The target was a transposon-like protein from Enhygromyxa salina.

Target sequence: MADVAAHLVDEVFPEVPVRQWVCSLPWRLRYAMGYDRKLCADVLDAFIVSLRRSLRCRAKAKLGLRSVEDALFGALTFIQRADSSLRLNVHFHCLVLDGVYVRDDEGELRFHSLGAPTREEVTEVARWTHERLGRVLERHGCQRR

Starting binder sequence: MIVKIDSDLDVRVQDVELDKESAKAAVEVVKAQIEGKKPKKVKIRIKQGDKYEEKEADLVFFS

Co-folded model of the target and the binder:
Amino acid sequence: MADVAAHLVDEVFPEVPVRQWVCSLPWRLRYAMGYDRKLCADVLDAFIVSLRRSLRCRAKAKLGLRSVEDALFGALTFIQRADSSLRLNVHFHCLVLDGVYVRDDEGELRFHSLGAPTREEVTEVARWTHERLGRVLERHGCQRR
Amino acid sequence: MIVKIDSDLDVRVQDVELDKESAKAAVEVVKAQIEGKKPKKVKIRIKQGDKYEEKEADLVFFS
């Protein structure tokens, strides 16, 4: 019977694929995003939730999961507030694991790779982010125009 | 790959290369977040051309 723990393999060898996602916001928001930390956090959440939805849905379909909630998403986020010209220009750079974790029968996290997203899948993330952004801006009293 | 919505928002997806220690640190932080532990700051070295640049993650978890 197998007695090798996948967790130990993951810790010794960097076998988890990582992909960079970058979200660039409407130019008109550059000052609000640069100075309003709560707005910035809420907009980042709009992007992260959309990313999570995409990866969980892809995982459910590929792995035959009963629920998207069984697929566990993870990302590291870097907020760039100024570009190389030192102008205020907020971008979200996310290092996203290109797969999901699922718990096995023993409760251990097992990583399952999903591969690169298709253009259609990236488009869904962008569209969902844009929809959520609209609601975030309304809550903060920011007009989209 | 870049996708634009109404010239208002764009999302880019690209390959990235981390050094081995950064890749391990990233996995450990993500696992801790999945388990509900408090996020912690981590420094990640990302390859840019022929050199690595160090960045400190602001960390966001999905739960």

Every structure and binding outcome described here was predicted by computer, and none was measured at the bench.

## Step 1: E17P and K55Y

With E17P and K55Y in place, the binder was predicted to underperform the starting design, which remained the current lead. Loop position 17 had no steady target contact with either residue, and Y55 lay against target F78 as the lysine had. Nearby, binder Q14 lost a hydrogen bond to target Q20. Proline may have strained the loop, but the two substitutions could not be judged separately.

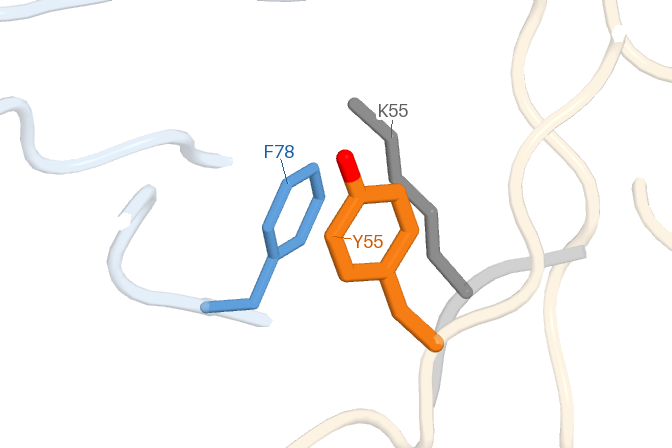
K55Y beside target F78, with the old side chain in gray, the new one in orange and the target in blue. These views use one predicted model apiece and draw its polar contacts as dashes; the description keeps to bonds found in a majority of the models.

## Step 2: V11P and V16K

The binder with V11P and V16K was expected to bind less avidly than the current lead. V11, in the second strand, had packed against target W21, F47, V122 and A126, whereas proline only grazed C23, V122 and A126. In the loop, K16 gave up valine's packing on target V18, R19 and L95. The whole binder shifted, plausibly because it had lost a hydrophobic anchor.

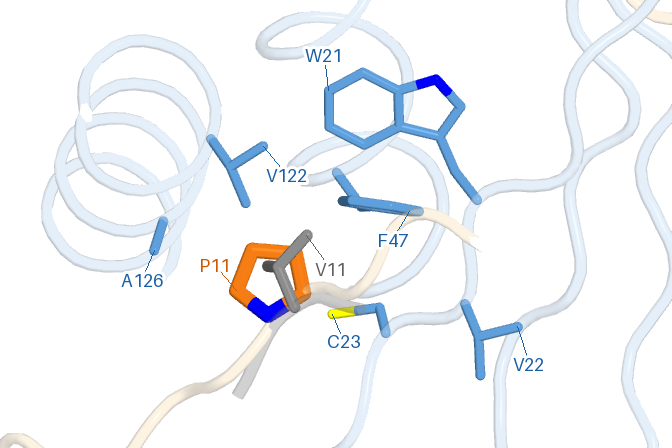
V11P among target W21, C23, F47, V122 and A126.

## Step 3: R12P and V16I

The predicted effect of R12P and V16I was much weaker binding. The variant could not be placed reliably, so its contacts were unknown. Binder R12 had paired backbone to backbone with target V22. Proline lacks the amide hydrogen used in strand pairing, making it the likelier culprit, although V16I was not cleared.

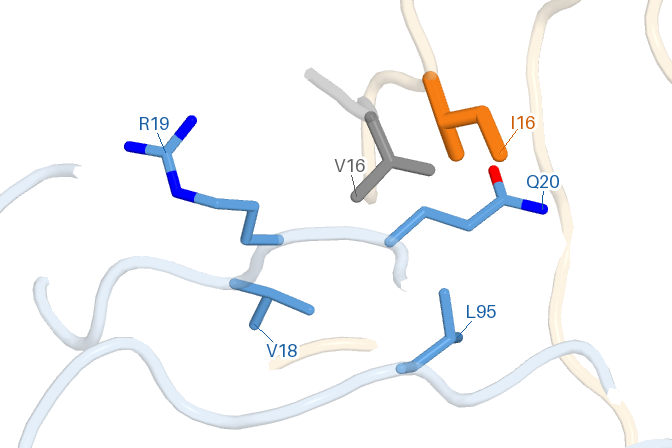
V16I near target V18, R19, Q20 and L95, with the variant laid onto the earlier design's pose.

## Step 4: D10T and A26V

D10T and A26V seemed to enhance predicted affinity, and both were carried into a new lead. T10 kept the backbone pairing with target S24 but lost aspartate's additional hydrogen bond to it. In the helix, V26 packed on target L76 as alanine had. Threonine suits a strand and valine offers more hydrophobic surface, so either could have helped.

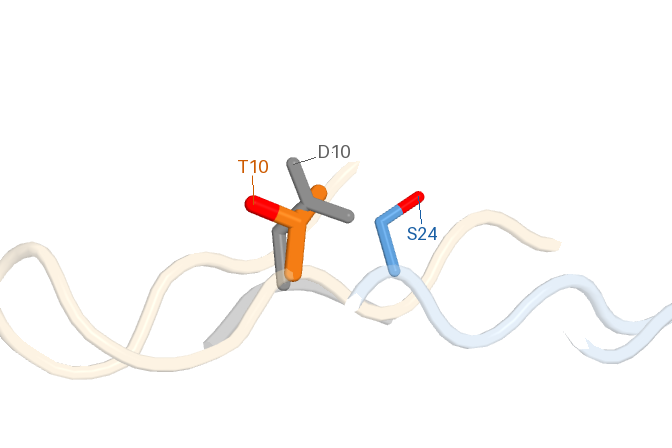
D10T beside target S24.

## Step 5: V16E

Modelling of V16E indicated improved binding, and this variant became the current lead. Valine had packed on target V18, R19 and L95, while glutamate only brushed R19. Around it, binder D15 lost its salt bridge to R19, but Q14 and D15 gained backbone hydrogen bonds to that residue, and binder E17 settled against target P17. The benefit probably came from a rearranged loop more than from contacts made by the glutamate itself.

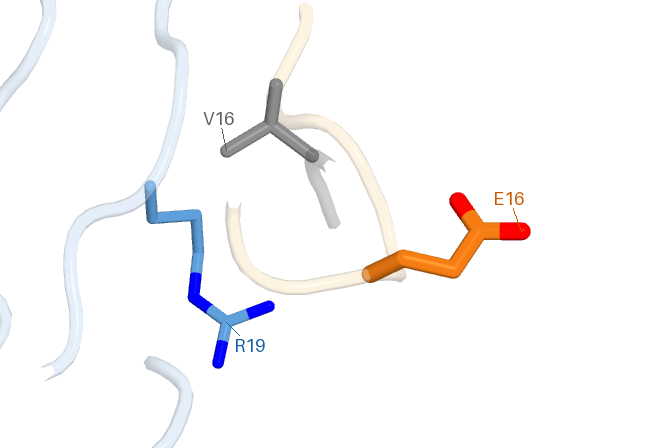
V16E near target R19, with the old binder laid onto the new pose.

## Step 6: V13L and E28R

For the V13L and E28R variant, predicted binding deteriorated. L13, in the second strand, kept valine's contacts with target R19, W21 and V122 and also reached P117. Helix position 28 had no steady partner before or after. The loop's backbone bonds to target R19 disappeared, suggesting that the larger leucine may have disturbed the residues following it.

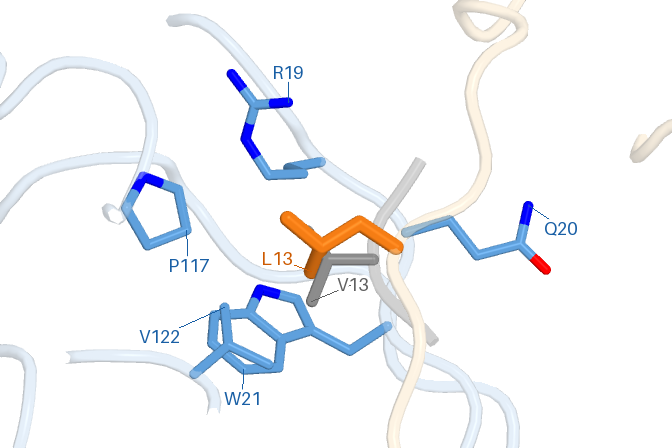
V13L among target R19, W21, P117 and V122.

## Step 7: A23V and A57V

With A23V and A57V in place, the binder fell short of the current lead in the prediction. V23, in the helix, still met target V18. Loop residue V57 kept alanine's contact with target L76 but not with F78. Binder K20 also stopped packing on target E15, so added bulk at 23 may have nudged the helix, though neither substitution was isolated.

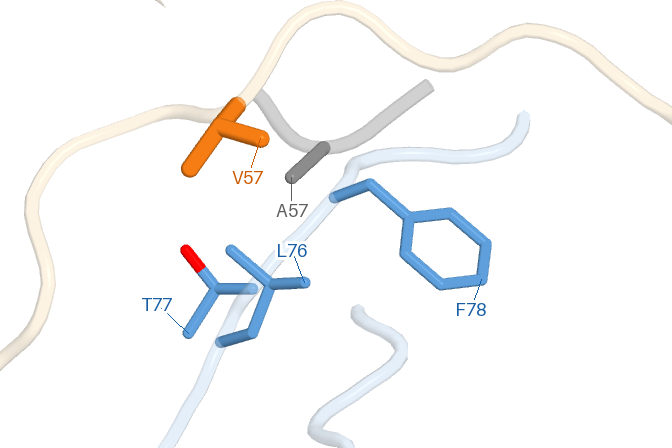
A57V near target L76, T77 and F78.

## Step 8: K20E

The binder with K20E was expected to bind far less avidly than the current lead. K20, early in the helix, had packed against target E15 and formed a salt bridge with it. Glutamate made no steady contact, presumably repelled by the like charge. The losses extended to the binder's tail, where S63 no longer hydrogen-bonded to target R52.

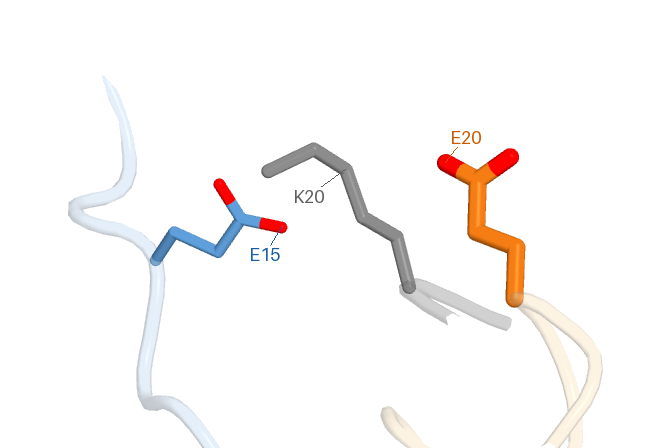
K20E beside target E15.

## Step 9: V13M and E17I

The computed effect of V13M and E17I was a large weakening of binding. M13 touched the same target residues as valine, while I17 moved from target P17 to Q20. The loop lost its backbone bonds to target R19 and the pairing of binder L18 with target V18. Isoleucine removed a negative charge from beside target D98, but any relief was apparently outweighed.

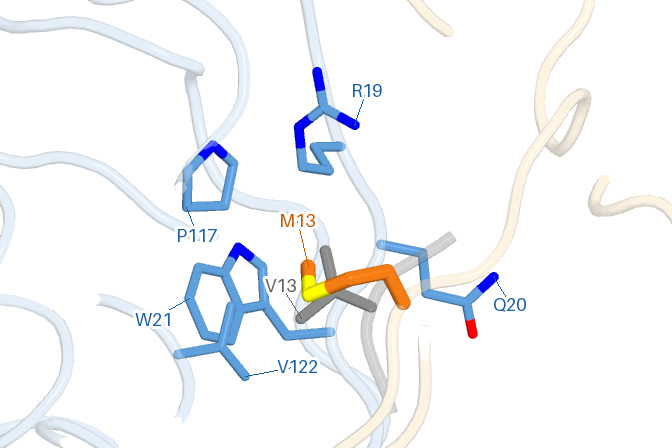
V13M among target R19, W21, P117 and V122.

## Step 10: D15K and L18M

D15K and L18M appeared to diminish predicted affinity sharply. K15 only skimmed target V18 and R19, without aspartate's backbone bond to R19. M18 retained target L95 but lost leucine's packing on V18 and R19 and its backbone pairing with V18. A positive charge beside an arginine and a more flexible side chain at 18 could each have loosened this loop.

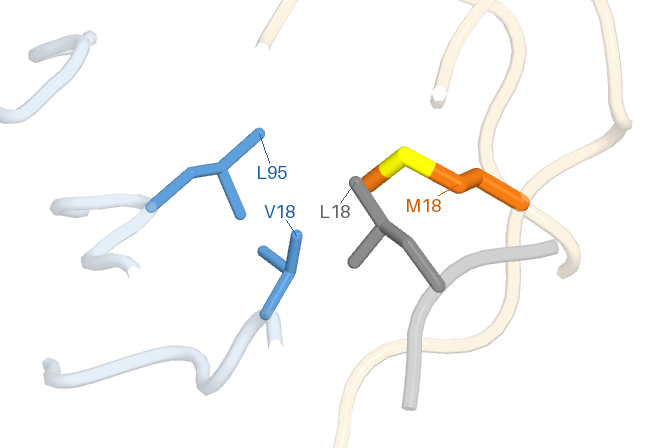
L18M near target V18 and L95, with the old binder laid onto the new pose.

## Step 11: E16P and E56D

The model indicated impaired binding for E16P and E56D. The proline packed on target V18 and R19, more than glutamate had, while position 56, in the fourth strand, stayed in marginal contact with target F78. Binder Q14 and D15 again lost their backbone bonds to R19. Packing at 16 seemed a poor trade for that loop arrangement, although E56D may have contributed.

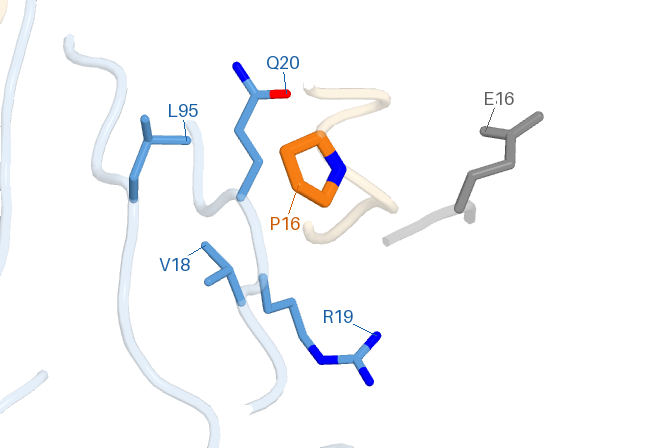
E16P near target V18, R19, Q20 and L95, with the old binder laid onto the new pose.

## Step 12: E17D

For the E17D variant, predicted binding persisted about unchanged, and the current lead kept E17. Glutamate had rested on target P17, close to the like charge of target D98. The shorter aspartate only lightly touched target P17, V18 and R19. Lost packing may have been balanced by reduced repulsion.

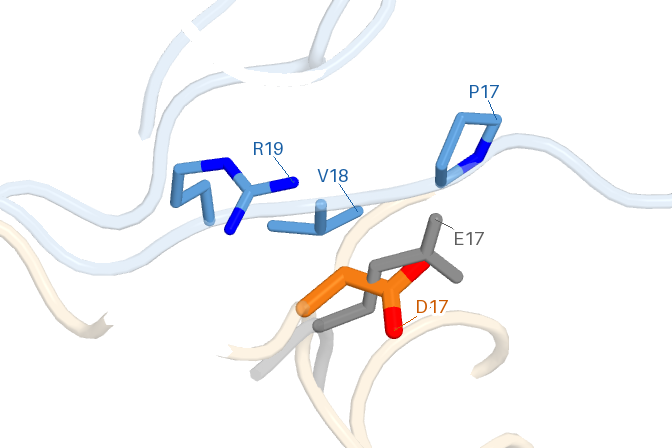
E17D near target P17, V18 and R19.

## Step 13: K55Y and A57V

With K55Y and A57V in place, the binder was predicted to outperform the current lead, and both were carried forward. Y55, in the fourth strand, offered target F78 an aromatic ring in place of lysine's chain. V57 kept target L76 and released F78, which binder D58 now touched. Binder L59 gained a backbone bond to target T77, and binder Q48 a hydrogen bond to target Q20.

Each substitution had earlier appeared in a losing pair. Their former partners may have been responsible, or these neighbors may have worked best together.

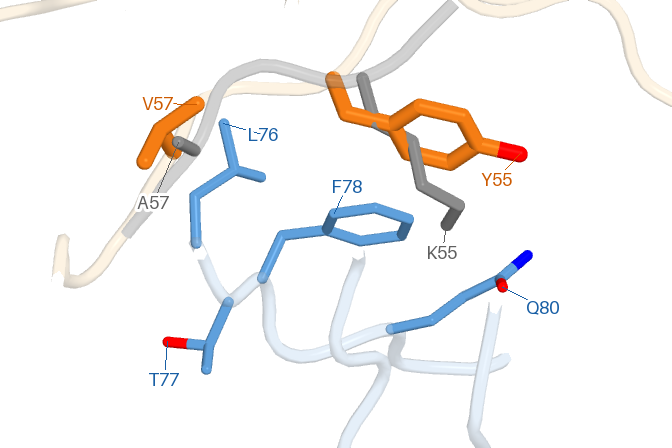
A57V and K55Y near target L76, T77, F78 and Q80.

## Step 14: D15S

The binder with D15S was expected to bind much less avidly than the current lead. Serine lost the backbone bond to target R19 and hardly touched it, while binder E17 left target P17. Although that bond involved the backbone, aspartate may have supported it by shaping the loop or by attracting the arginine.

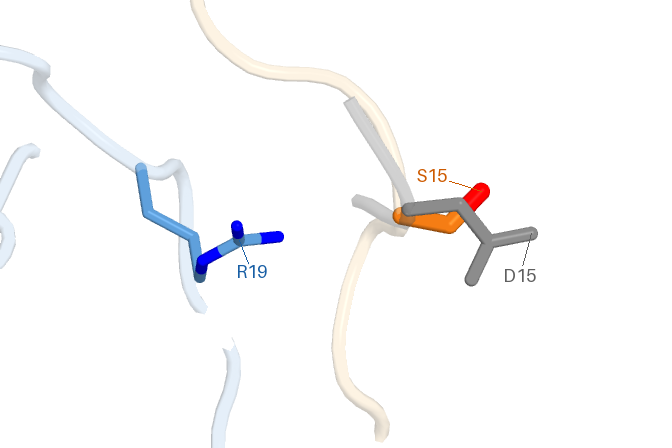
D15S beside target R19.

## Step 15: E17P

The predicted effect of E17P alone was weaker binding. The proline packed on target R19 instead of target P17 and removed the like charge near D98. Farther away, binder D58 lost its backbone pairing with target T77. Since aspartate had been tolerated here, proline's rigidity or its lack of charge may have unsettled the fit.

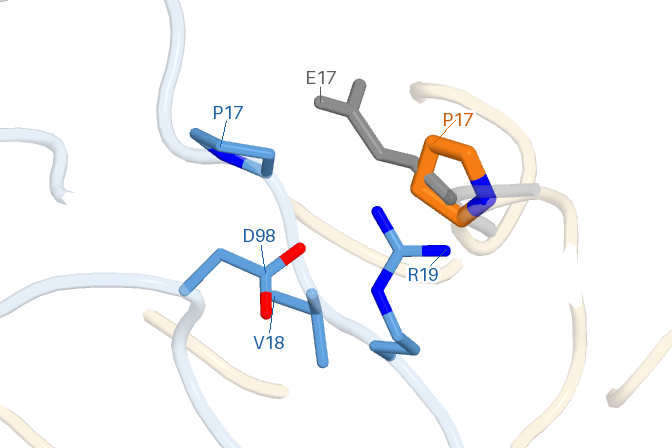
E17P near target P17, V18, R19 and D98.

## Step 16: Q14V

Q14V seemed to reduce predicted affinity greatly. At the start of the loop, valine preserved the backbone bonds to target R19 and Q20 and still packed on Q20. It could not supply glutamine's side-chain hydrogen bond to Q20, and binder Q48 lost its bond to the same residue. This suggested that target Q20 needed polar partners as well as packing.

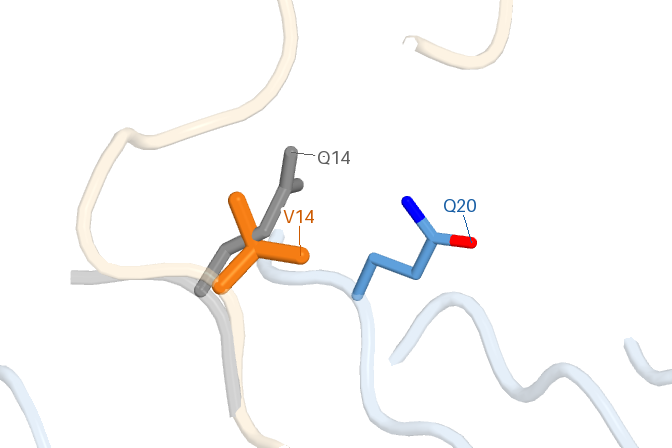
Q14V beside target Q20.

## Step 17: D15S and A23S

Modelling of D15S with A23S pointed to impaired binding. S15 lay against target W21, and both it and binder Q14 lacked their backbone bonds to target R19. S23 met target V18 as alanine had. The drop was milder than with D15S alone, which the contacts did not explain.

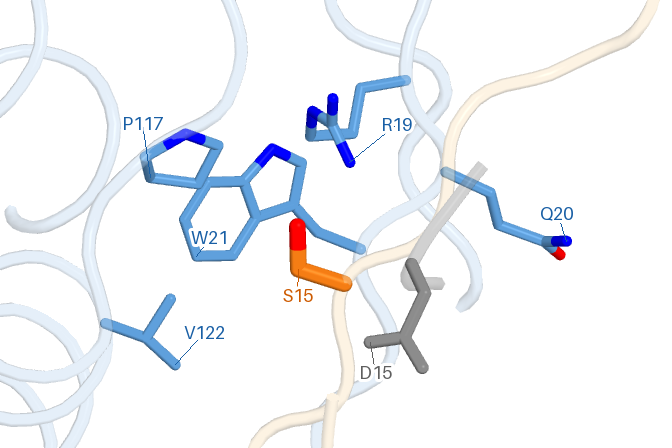
D15S near target R19, Q20, W21, P117 and V122, with the old binder laid onto the new pose.

## Step 18: V26I

For the V26I variant, predicted binding deteriorated severely. Isoleucine faced the same hydrophobic patch as valine, formed by target V18, L76 and L95. However, binder V29 came off target L76, and binder D58 lost its pairing with target T77. The extra carbon probably overfilled a space that valine already fitted.

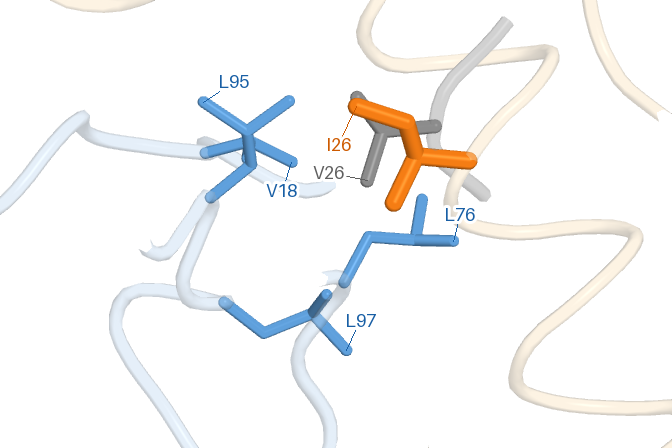
V26I among target V18, L76, L95 and L97.

## Step 19: Q14L and F62Y

With Q14L and F62Y in place, the binder was predicted to do worse than the current lead. Like valine before it, L14 kept the backbone bonds but lost the side-chain bond to target Q20. In the last strand, Y62 left phenylalanine's site on target L72, Y101 and L109 for I48 and F73. Binder D58 also lost its bonds to target T77 and I79. Either substitution could have been costly.

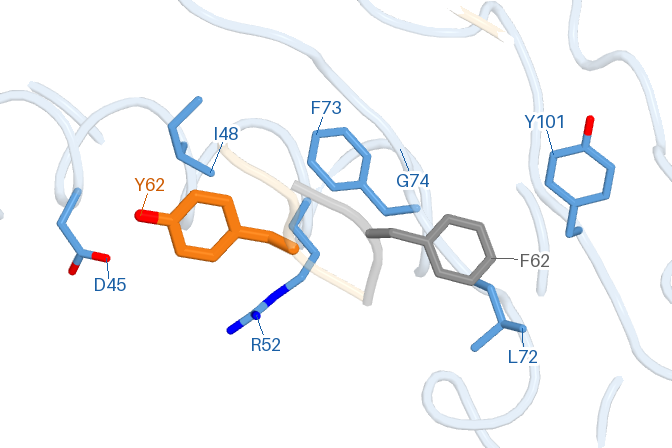
F62Y near target I48, L72, F73 and Y101.

## What the predictions favored

The best design was the lead from step 13, carrying D10T, V16E, A26V, K55Y and A57V. It was predicted to bind far better than the starting design, with a confidently modelled interface.

Final binder sequence: MIVKIDSDLTVRVQDEELDKESAKAVVEVVKAQIEGKKPKKVKIRIKQGDKYEEYEVDLVFFS

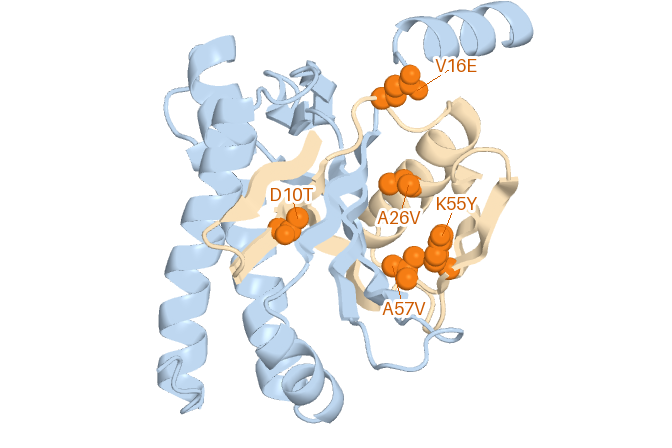
The final complex, with the target in pale blue, the binder in pale orange and the side chains that differ from the start as orange spheres.

The predictions favored a binder that paired with the target's strands in two places. Binder T10, R12 and Q14 ran along target S24, V22 and Q20, while D58, L59, F61 and S63 ran along target T77, A75 and F73. Hydrophobic side chains supported this pairing: binder M1, V3, I5, L9, V11 and V13 lay against the target helix bearing V122 and A126, and F62 sat on target L72, Y101 and L109.

Between the paired strands, the favored loop had polar Q14 for target Q20, D15 beside target R19, glutamate at 16, either acid at 17, and leucine at 18 against target V18 and L95. The helix did best with positive K20 opposite target E15, small A23, and valine at 26. Tyrosine at 55 and valine at 57 were favored as a pair over target F78 and L76.

The clearest things to avoid were a negative charge at 20, serine at 15, proline at 17, a nonpolar residue at 14 and extra bulk at 26. Proline at 11 or 12 and larger side chains at 13 were also disfavored, though they were tried only alongside other substitutions.